Interviewer: A tryptophan on a target strand stands out at this site, with the nanobody's CDR1 and CDR3 both against it. The target is a Fels-1 prophage protein-like sequence from Betaproteobacteria: MSKTLLITMLLTSTSLFASGLDYKPGAICDKKAGFCADMQGVSVALTKEYLGAKAEQKLMDRINKVGAADFDPTWFTMSGGLTCKTKEKTCWSSRYGDKVDAKATKTLFGS

The starting nanobody, our first template, is: QVQLQESGGGLVQPGGSLRLSCAASGSISGIHGMGWYRQAPGKQREQVATIAQLGTTDYADSVKGRFTISRDNAKNTVYLQMNSLKPEDTAVYYCNALAKGDGDSPEESWGQGTQVTVSS

In silico complex, binder last:
Amino acid sequence: MSKTLLITMLLTSTSLFASGLDYKPGAICDKKAGFCADMQGVSVALTKEYLGAKAEQKLMDRINKVGAADFDPTWFTMSGGLTCKTKEKTCWSSRYGDKVDAKATKTLFGS
Amino acid sequence: QVQLQESGGGLVQPGGSLRLSCAASGSISGIHGMGWYRQAPGKQREQVATIAQLGTTDYADSVKGRFTISRDNAKNTVYLQMNSLKPEDTAVYYCNALAKGDGDSPEESWGQGTQVTVSS
């Protein structure tokens, strides 16, 4: 009679609130804000791929309202205050740049 | 340099509403985000609401559900709609802009402030 080894799944300790952001290979998506970004910044193509054509169109409308000369896809803020600058290859947990967000930074820039 | 001009402050009874406006002028092409901060007598200045280029908003917990920030990009103006006002909302409200300065360094610009007083 073989005995089946029962592996009890140990739930690790409760963690701090996670943002509502969806972390994908090389990209971060924010359904609430309605856009995705990668290592080059705000991405219309990834927004279409992961969030759909409606989200893409709304993103394009917002970019057009900002104006192509004024919009900076390399400096963006997502829900919860996550702020990234792709030229610095860094994300921070707030718009003030006080604390590096290691998870977002690694996701977008690999470090 | 960015110049900020606030308007819409005043005296209002508890439960009332006000709408603040902040128009940006000058070197506005580099503005990444705008927002509202407030300072009550004897207290530190605190963030109330911010809005980024693509419309991502953030609110202080004390104002969530009562205050709404919005932006009109064609006018380079942000608004703060303040509903269900409480005496605790009494403060000077400052408009703030975060923009690229010379050499891509972040720069903050501040308005002169507008008084909001919530009292019966």

Designer: That tryptophan is W75, with numbering sequential along each chain rather than by an antibody scheme. Every structure and binding change here is computed, not measured.

Interviewer: What would you anticipate from L54S in the binder?

Designer: A large predicted decline. In CDR2, L54 nestles among the target's F35, V42, L59 and F71, and its backbone hydrogen-bonds to R62. With serine, the model finds no reliable binding arrangement. A small polar group presumably cannot fill that greasy pocket.

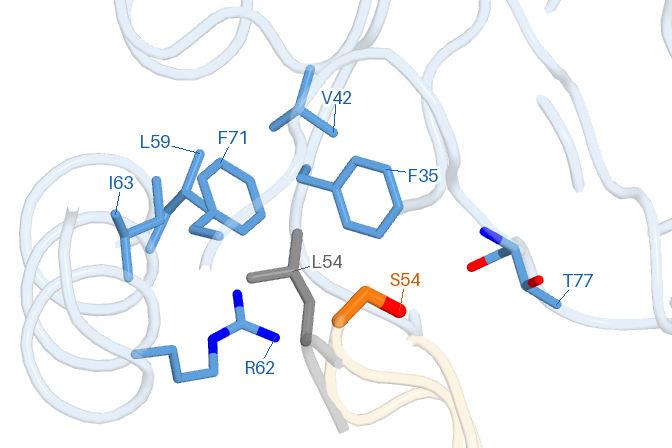
L54S overlaid on the earlier pose near target F35, V42, L59 and F71, with the old side chain gray, the new orange and target residues blue. Only one of the repeated predictions is pictured each time, with dashes for its possible hydrogen bonds; the text counts only contacts that most of the models share.

Interviewer: How would binding shift with S29V/L54F?

Designer: It would likely weaken sharply, and again no dependable pose emerges. S29, in CDR1, only grazes the target's D70 in the template. Phenylalanine may be too bulky for leucine's pocket, but the paired edits leave the cause uncertain.

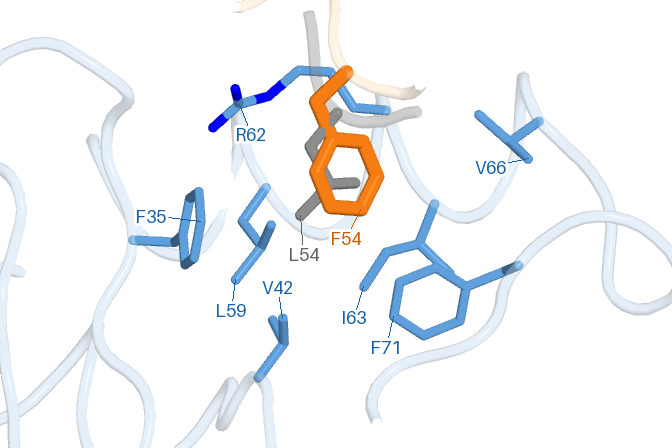
L54F beside target F35, V42, L59 and F71.

Interviewer: Is K100R a gain or a loss?

Designer: A wash, by prediction. Either side chain at this CDR3 position forms a salt bridge with the target's D72, lies against W75 and sits near the like-charged K87. Both are long and positive, so little changes. Lysine stays.

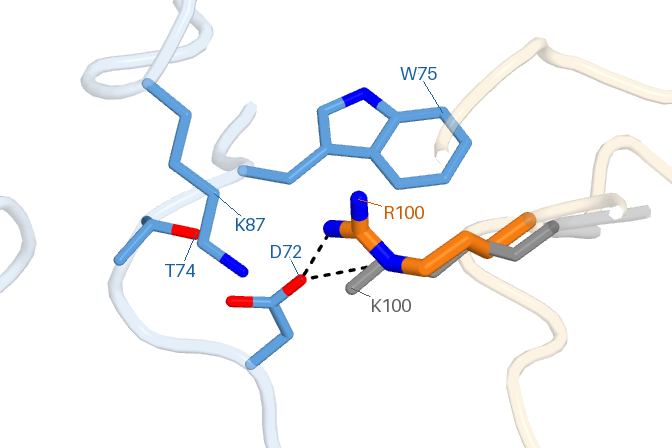
K100R with target D72, W75 and K87.

Interviewer: Does T50W improve binding?

Designer: Yes, in the model. T50, in CDR2, rests on the target's R95, while tryptophan also reaches T77. A broad aromatic ring suits arginine's flat, charged end and probably covers more surface. Binder S29 also gains a hydrogen bond to D70. This becomes the template.

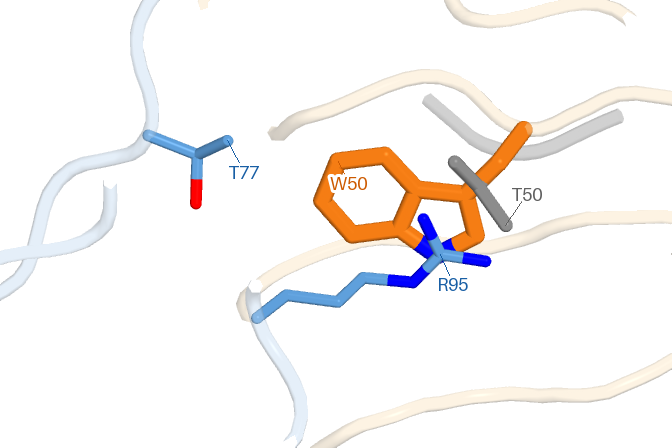
T50W with target T77 and R95.

Interviewer: In what direction, if any, would S29G move binding?

Designer: It is expected to stay put. Glycine gives up that hydrogen bond and merely brushes the target's D70, which suggests the bond is worth little, perhaps because water serves as well. The template keeps serine.

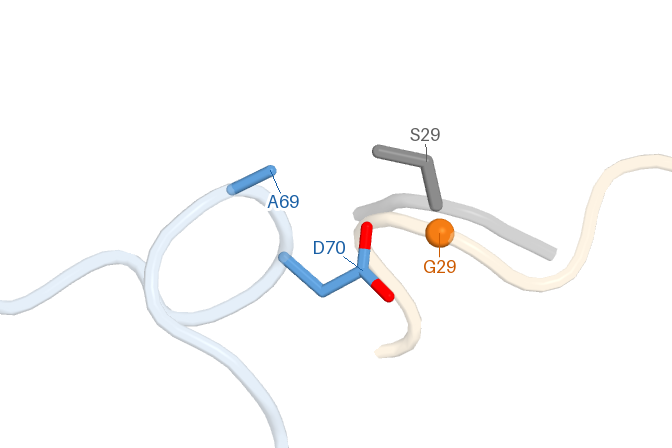
S29G near target A69 and D70.

Interviewer: Is T56V harmful or helpful to the complex?

Designer: Helpful, the model says. In CDR2, T56 hydrogen-bonds to the backbone of target T77 and touches M78. Valine, similar in shape but nonpolar, loses the bond and packs against both, so hydrophobic contact may matter more here. Elsewhere, binder Q47 gains a hydrogen bond to Y96, while S29 loses its bond to D70 and Q53 its contact with V66. V56 is carried forward.

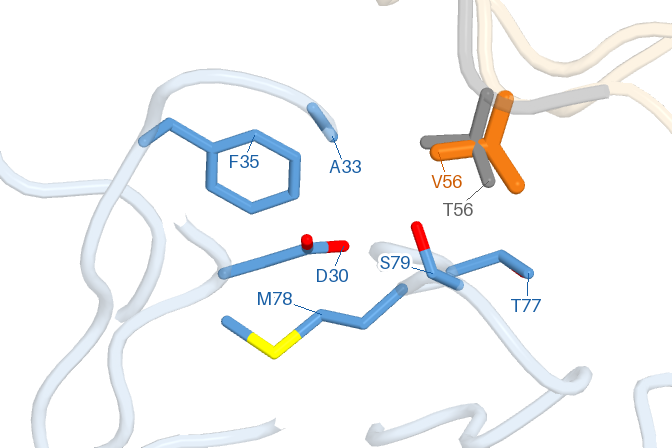
T56V beside target T77 and M78.

Interviewer: What would you expect from D58Y/A99Q?

Designer: A predicted decline. D58, in CDR2, has a salt bridge with the target's R95, and tyrosine makes no lasting contact in its place. In CDR3, position 99 just skims W75 either way. The lost charge pair is a plausible cause, though neither edit is isolated. Binder H32 gains a hydrogen bond to W75 and Q53 regains V66, but the template stands.

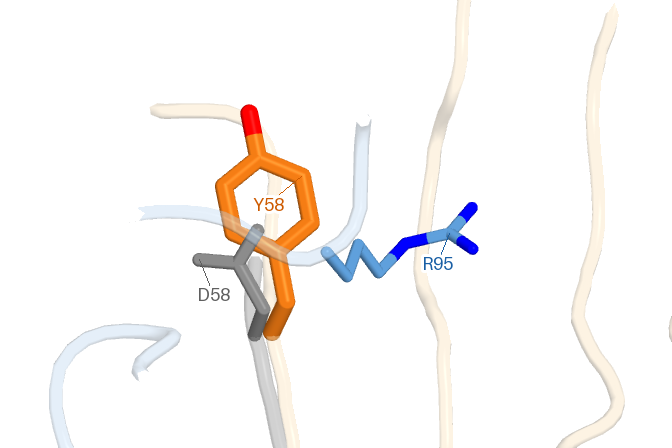
D58Y near target R95.

Interviewer: How would binding respond to A99V alone?

Designer: It would probably not shift. Valine, like alanine, hardly reaches the target's W75, so the extra carbons seem to have nothing to press against. Alanine stays.

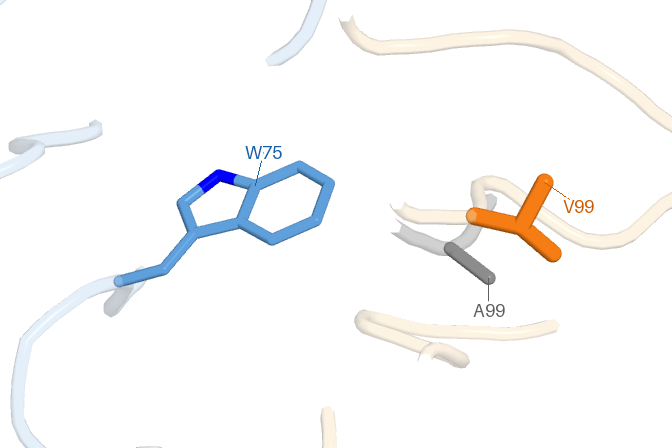
A99V near target W75.

Interviewer: Would L54G count as a gain or a loss?

Designer: A heavy loss, as modelled. Glycine retains the backbone hydrogen bond to the target's R62 but abandons F35, V42, L59 and F71. That points to the side chain's filling of the pocket as what counts, although added loop flexibility could also hurt.

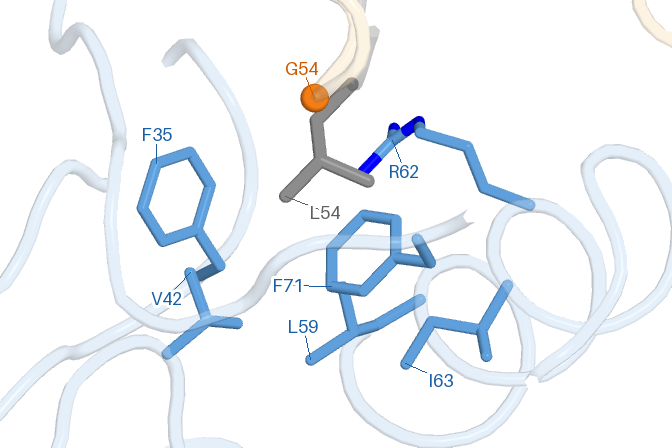
L54G with target F35, V42, L59, R62 and F71.

Interviewer: Does L98I improve binding?

Designer: No, the prediction is roughly neutral. Both isomers pack from CDR3 onto the target's W75, whose broad face apparently accepts either branching pattern. Binder H32 picks up a hydrogen bond to W75 without evident benefit. Leucine remains.

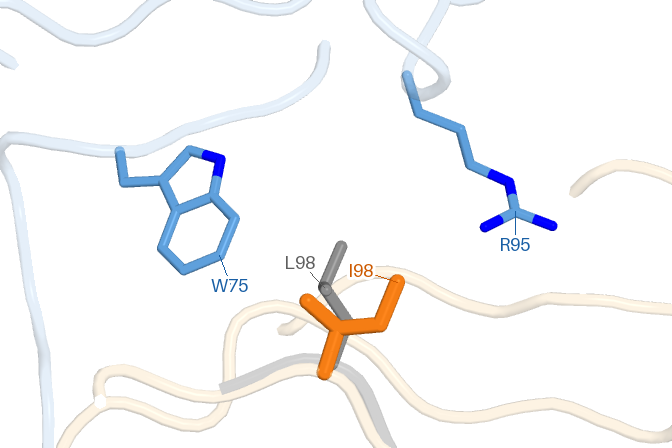
L98I near target W75 and R95, with the old binder overlaid on the new pose.

Interviewer: Which way would H32G/P106Y move binding?

Designer: Steeply downward, by prediction. H32, in CDR1, packs against the target's W75 and F76 and hydrogen-bonds to the W75 backbone and T77. Glycine keeps only a faint touch on W75. In CDR3, tyrosine retains proline's contact with W75 and adds K85. Binder K100 comes off W75, while Q53 gains a bond to the D72 backbone. I suspect the missing histidine, but the pair cannot be separated.

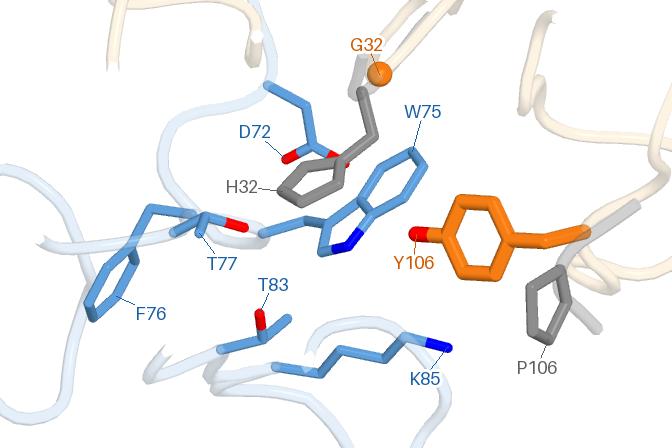
H32G/P106Y around target W75, F76, T77 and K85.

Interviewer: Is H32L/K100S harmful or helpful?

Designer: Very harmful, in the model. Leucine touches the target's D72 and W75, but loses F76 and cannot make histidine's side-chain hydrogen bonds. Serine gives up lysine's packing on W75 and only grazes D72. Despite some new contacts elsewhere, binder W50 loses T77 and D58 loses its salt bridge to R95. Both variants lacking H32 fare badly, which suggests it matters, though each has another edit.

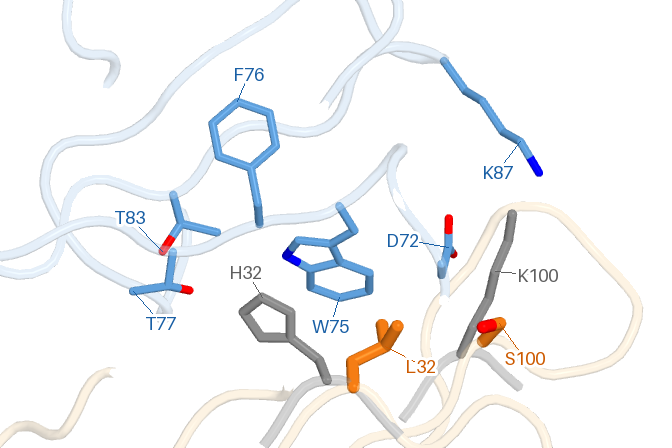
H32L/K100S around target D72, W75, F76 and T77.

Interviewer: What do you anticipate from G33S/P106D?

Designer: A predicted improvement. G33, in CDR1, has no stable contact, whereas serine hydrogen-bonds to the target's R95. Aspartate keeps proline's contact with W75 and adds a salt bridge to K85. Each offers a polar partner to a positive residue, so either or both could be responsible.

Elsewhere, binder W50 reaches G81, Q53 bonds to the D72 backbone and E108 to Y96, while Q47 loses bonds to R95 and Y96, and V56 slips off T77. Both edits join the template.

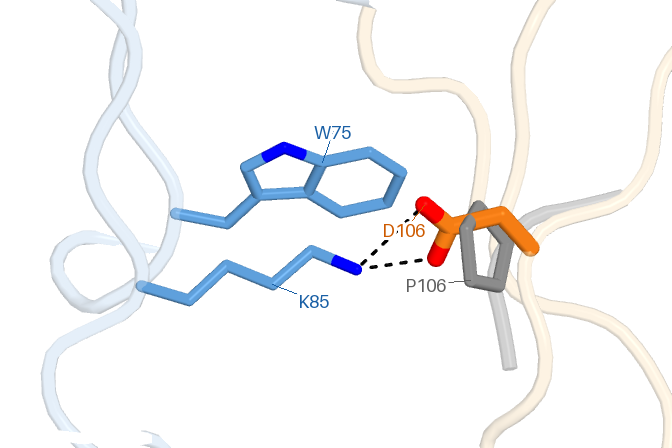
P106D with target W75 and K85.

Interviewer: How would binding shift with S33K/E108D?

Designer: It would likely weaken. Lysine packs on the target's T77 and R95 and hydrogen-bonds to T83, but trades serine's bond with R95 for a positive charge beside it. In CDR3, the shorter aspartate loses glutamate's hydrogen bond to Y96. Repulsion, lost reach or both could explain it. The template is unchanged.

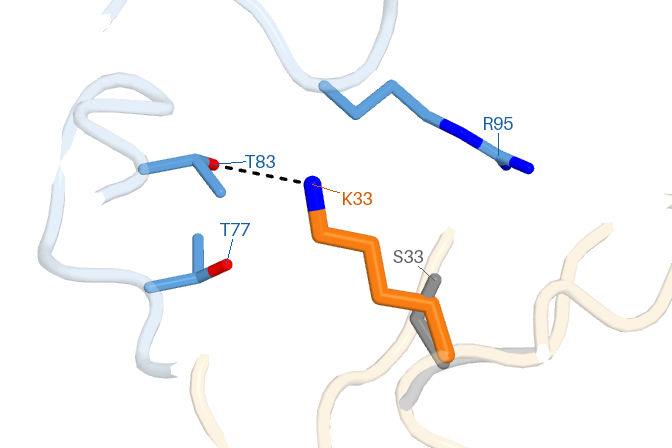
S33K among target T77, T83 and R95.

Interviewer: Is L54D a gain or a loss?

Designer: A large computed loss. Aspartate keeps the target's F35 and the backbone bond to R62, and adds a bond to the T77 backbone, but leaves V42, L59 and F71. Binder Q53 swaps its backbone partner D70 for W75, and Y37 packs on Y96. A short, charged group probably fills the nonpolar pocket poorly and is costly to strip of water.

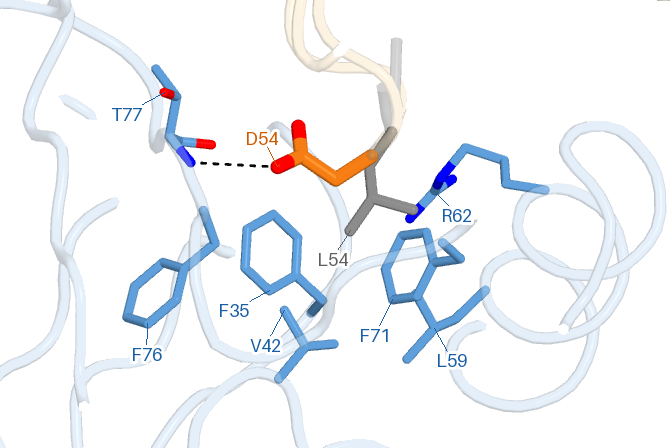
L54D with target F35, V42, L59, F71 and T77.

Interviewer: Does W50T improve binding?

Designer: No, it is predicted to make it worse. Threonine touches the target's R95 and even hydrogen-bonds to it, but gives up T77 and G81. Binder E108 loses its bond to Y96, while Y37 packs there. This reversal agrees with T50W, suggesting that broad coverage outweighs the hydrogen bond.

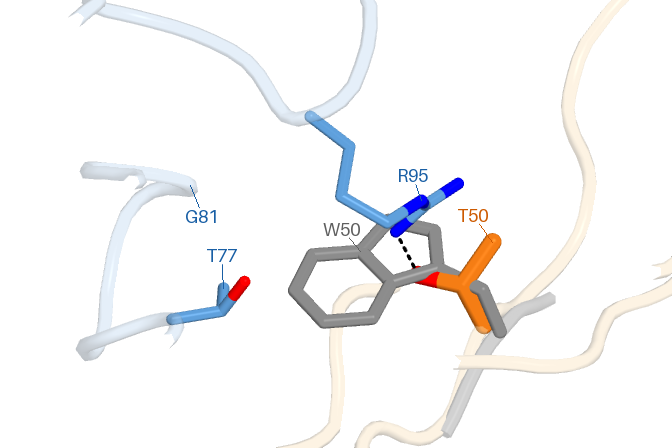
W50T with target T77, G81 and R95.

Interviewer: Which design comes out best overall?

Designer: The one carrying G33S/T50W/T56V/P106D. It is predicted to bind far better than the start, with a confidently modelled interface. Its sequence is: QVQLQESGGGLVQPGGSLRLSCAASGSISGIHSMGWYRQAPGKQREQVAWIAQLGVTDYADSVKGRFTISRDNAKNTVYLQMNSLKPEDTAVYYCNALAKGDGDSDEESWGQGTQVTVSS

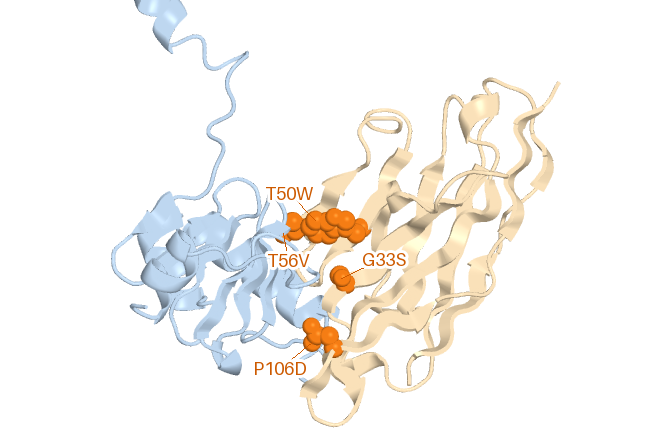
The whole final complex, target pale blue and binder pale orange, with side chains that differ from the start as orange spheres.

Interviewer: So what does this target want from a binder?

Designer: The predictions favor leucine at binder position 54, filling the pocket of target F35, V42, L59 and F71. They favor tryptophan at 50, across T77, G81 and R95, and nonpolar valine at 56, against M78. Around the target's W75, they support keeping H32 for packing and hydrogen bonds, an aliphatic residue at 98, and lysine or arginine at 100. Binder positions 29 and 99 tolerate the modest changes tried alone.

The target's R95, K85 and Y96 appear to suit polar or acidic partners, namely binder S33, D106 and E108, with D58 also worth keeping, though that evidence comes from paired edits. The clearest thing to avoid is a small or charged residue at 54. More tentatively, the predictions discourage an aromatic ring there, replacing H32, or placing a positive charge beside the target's R95.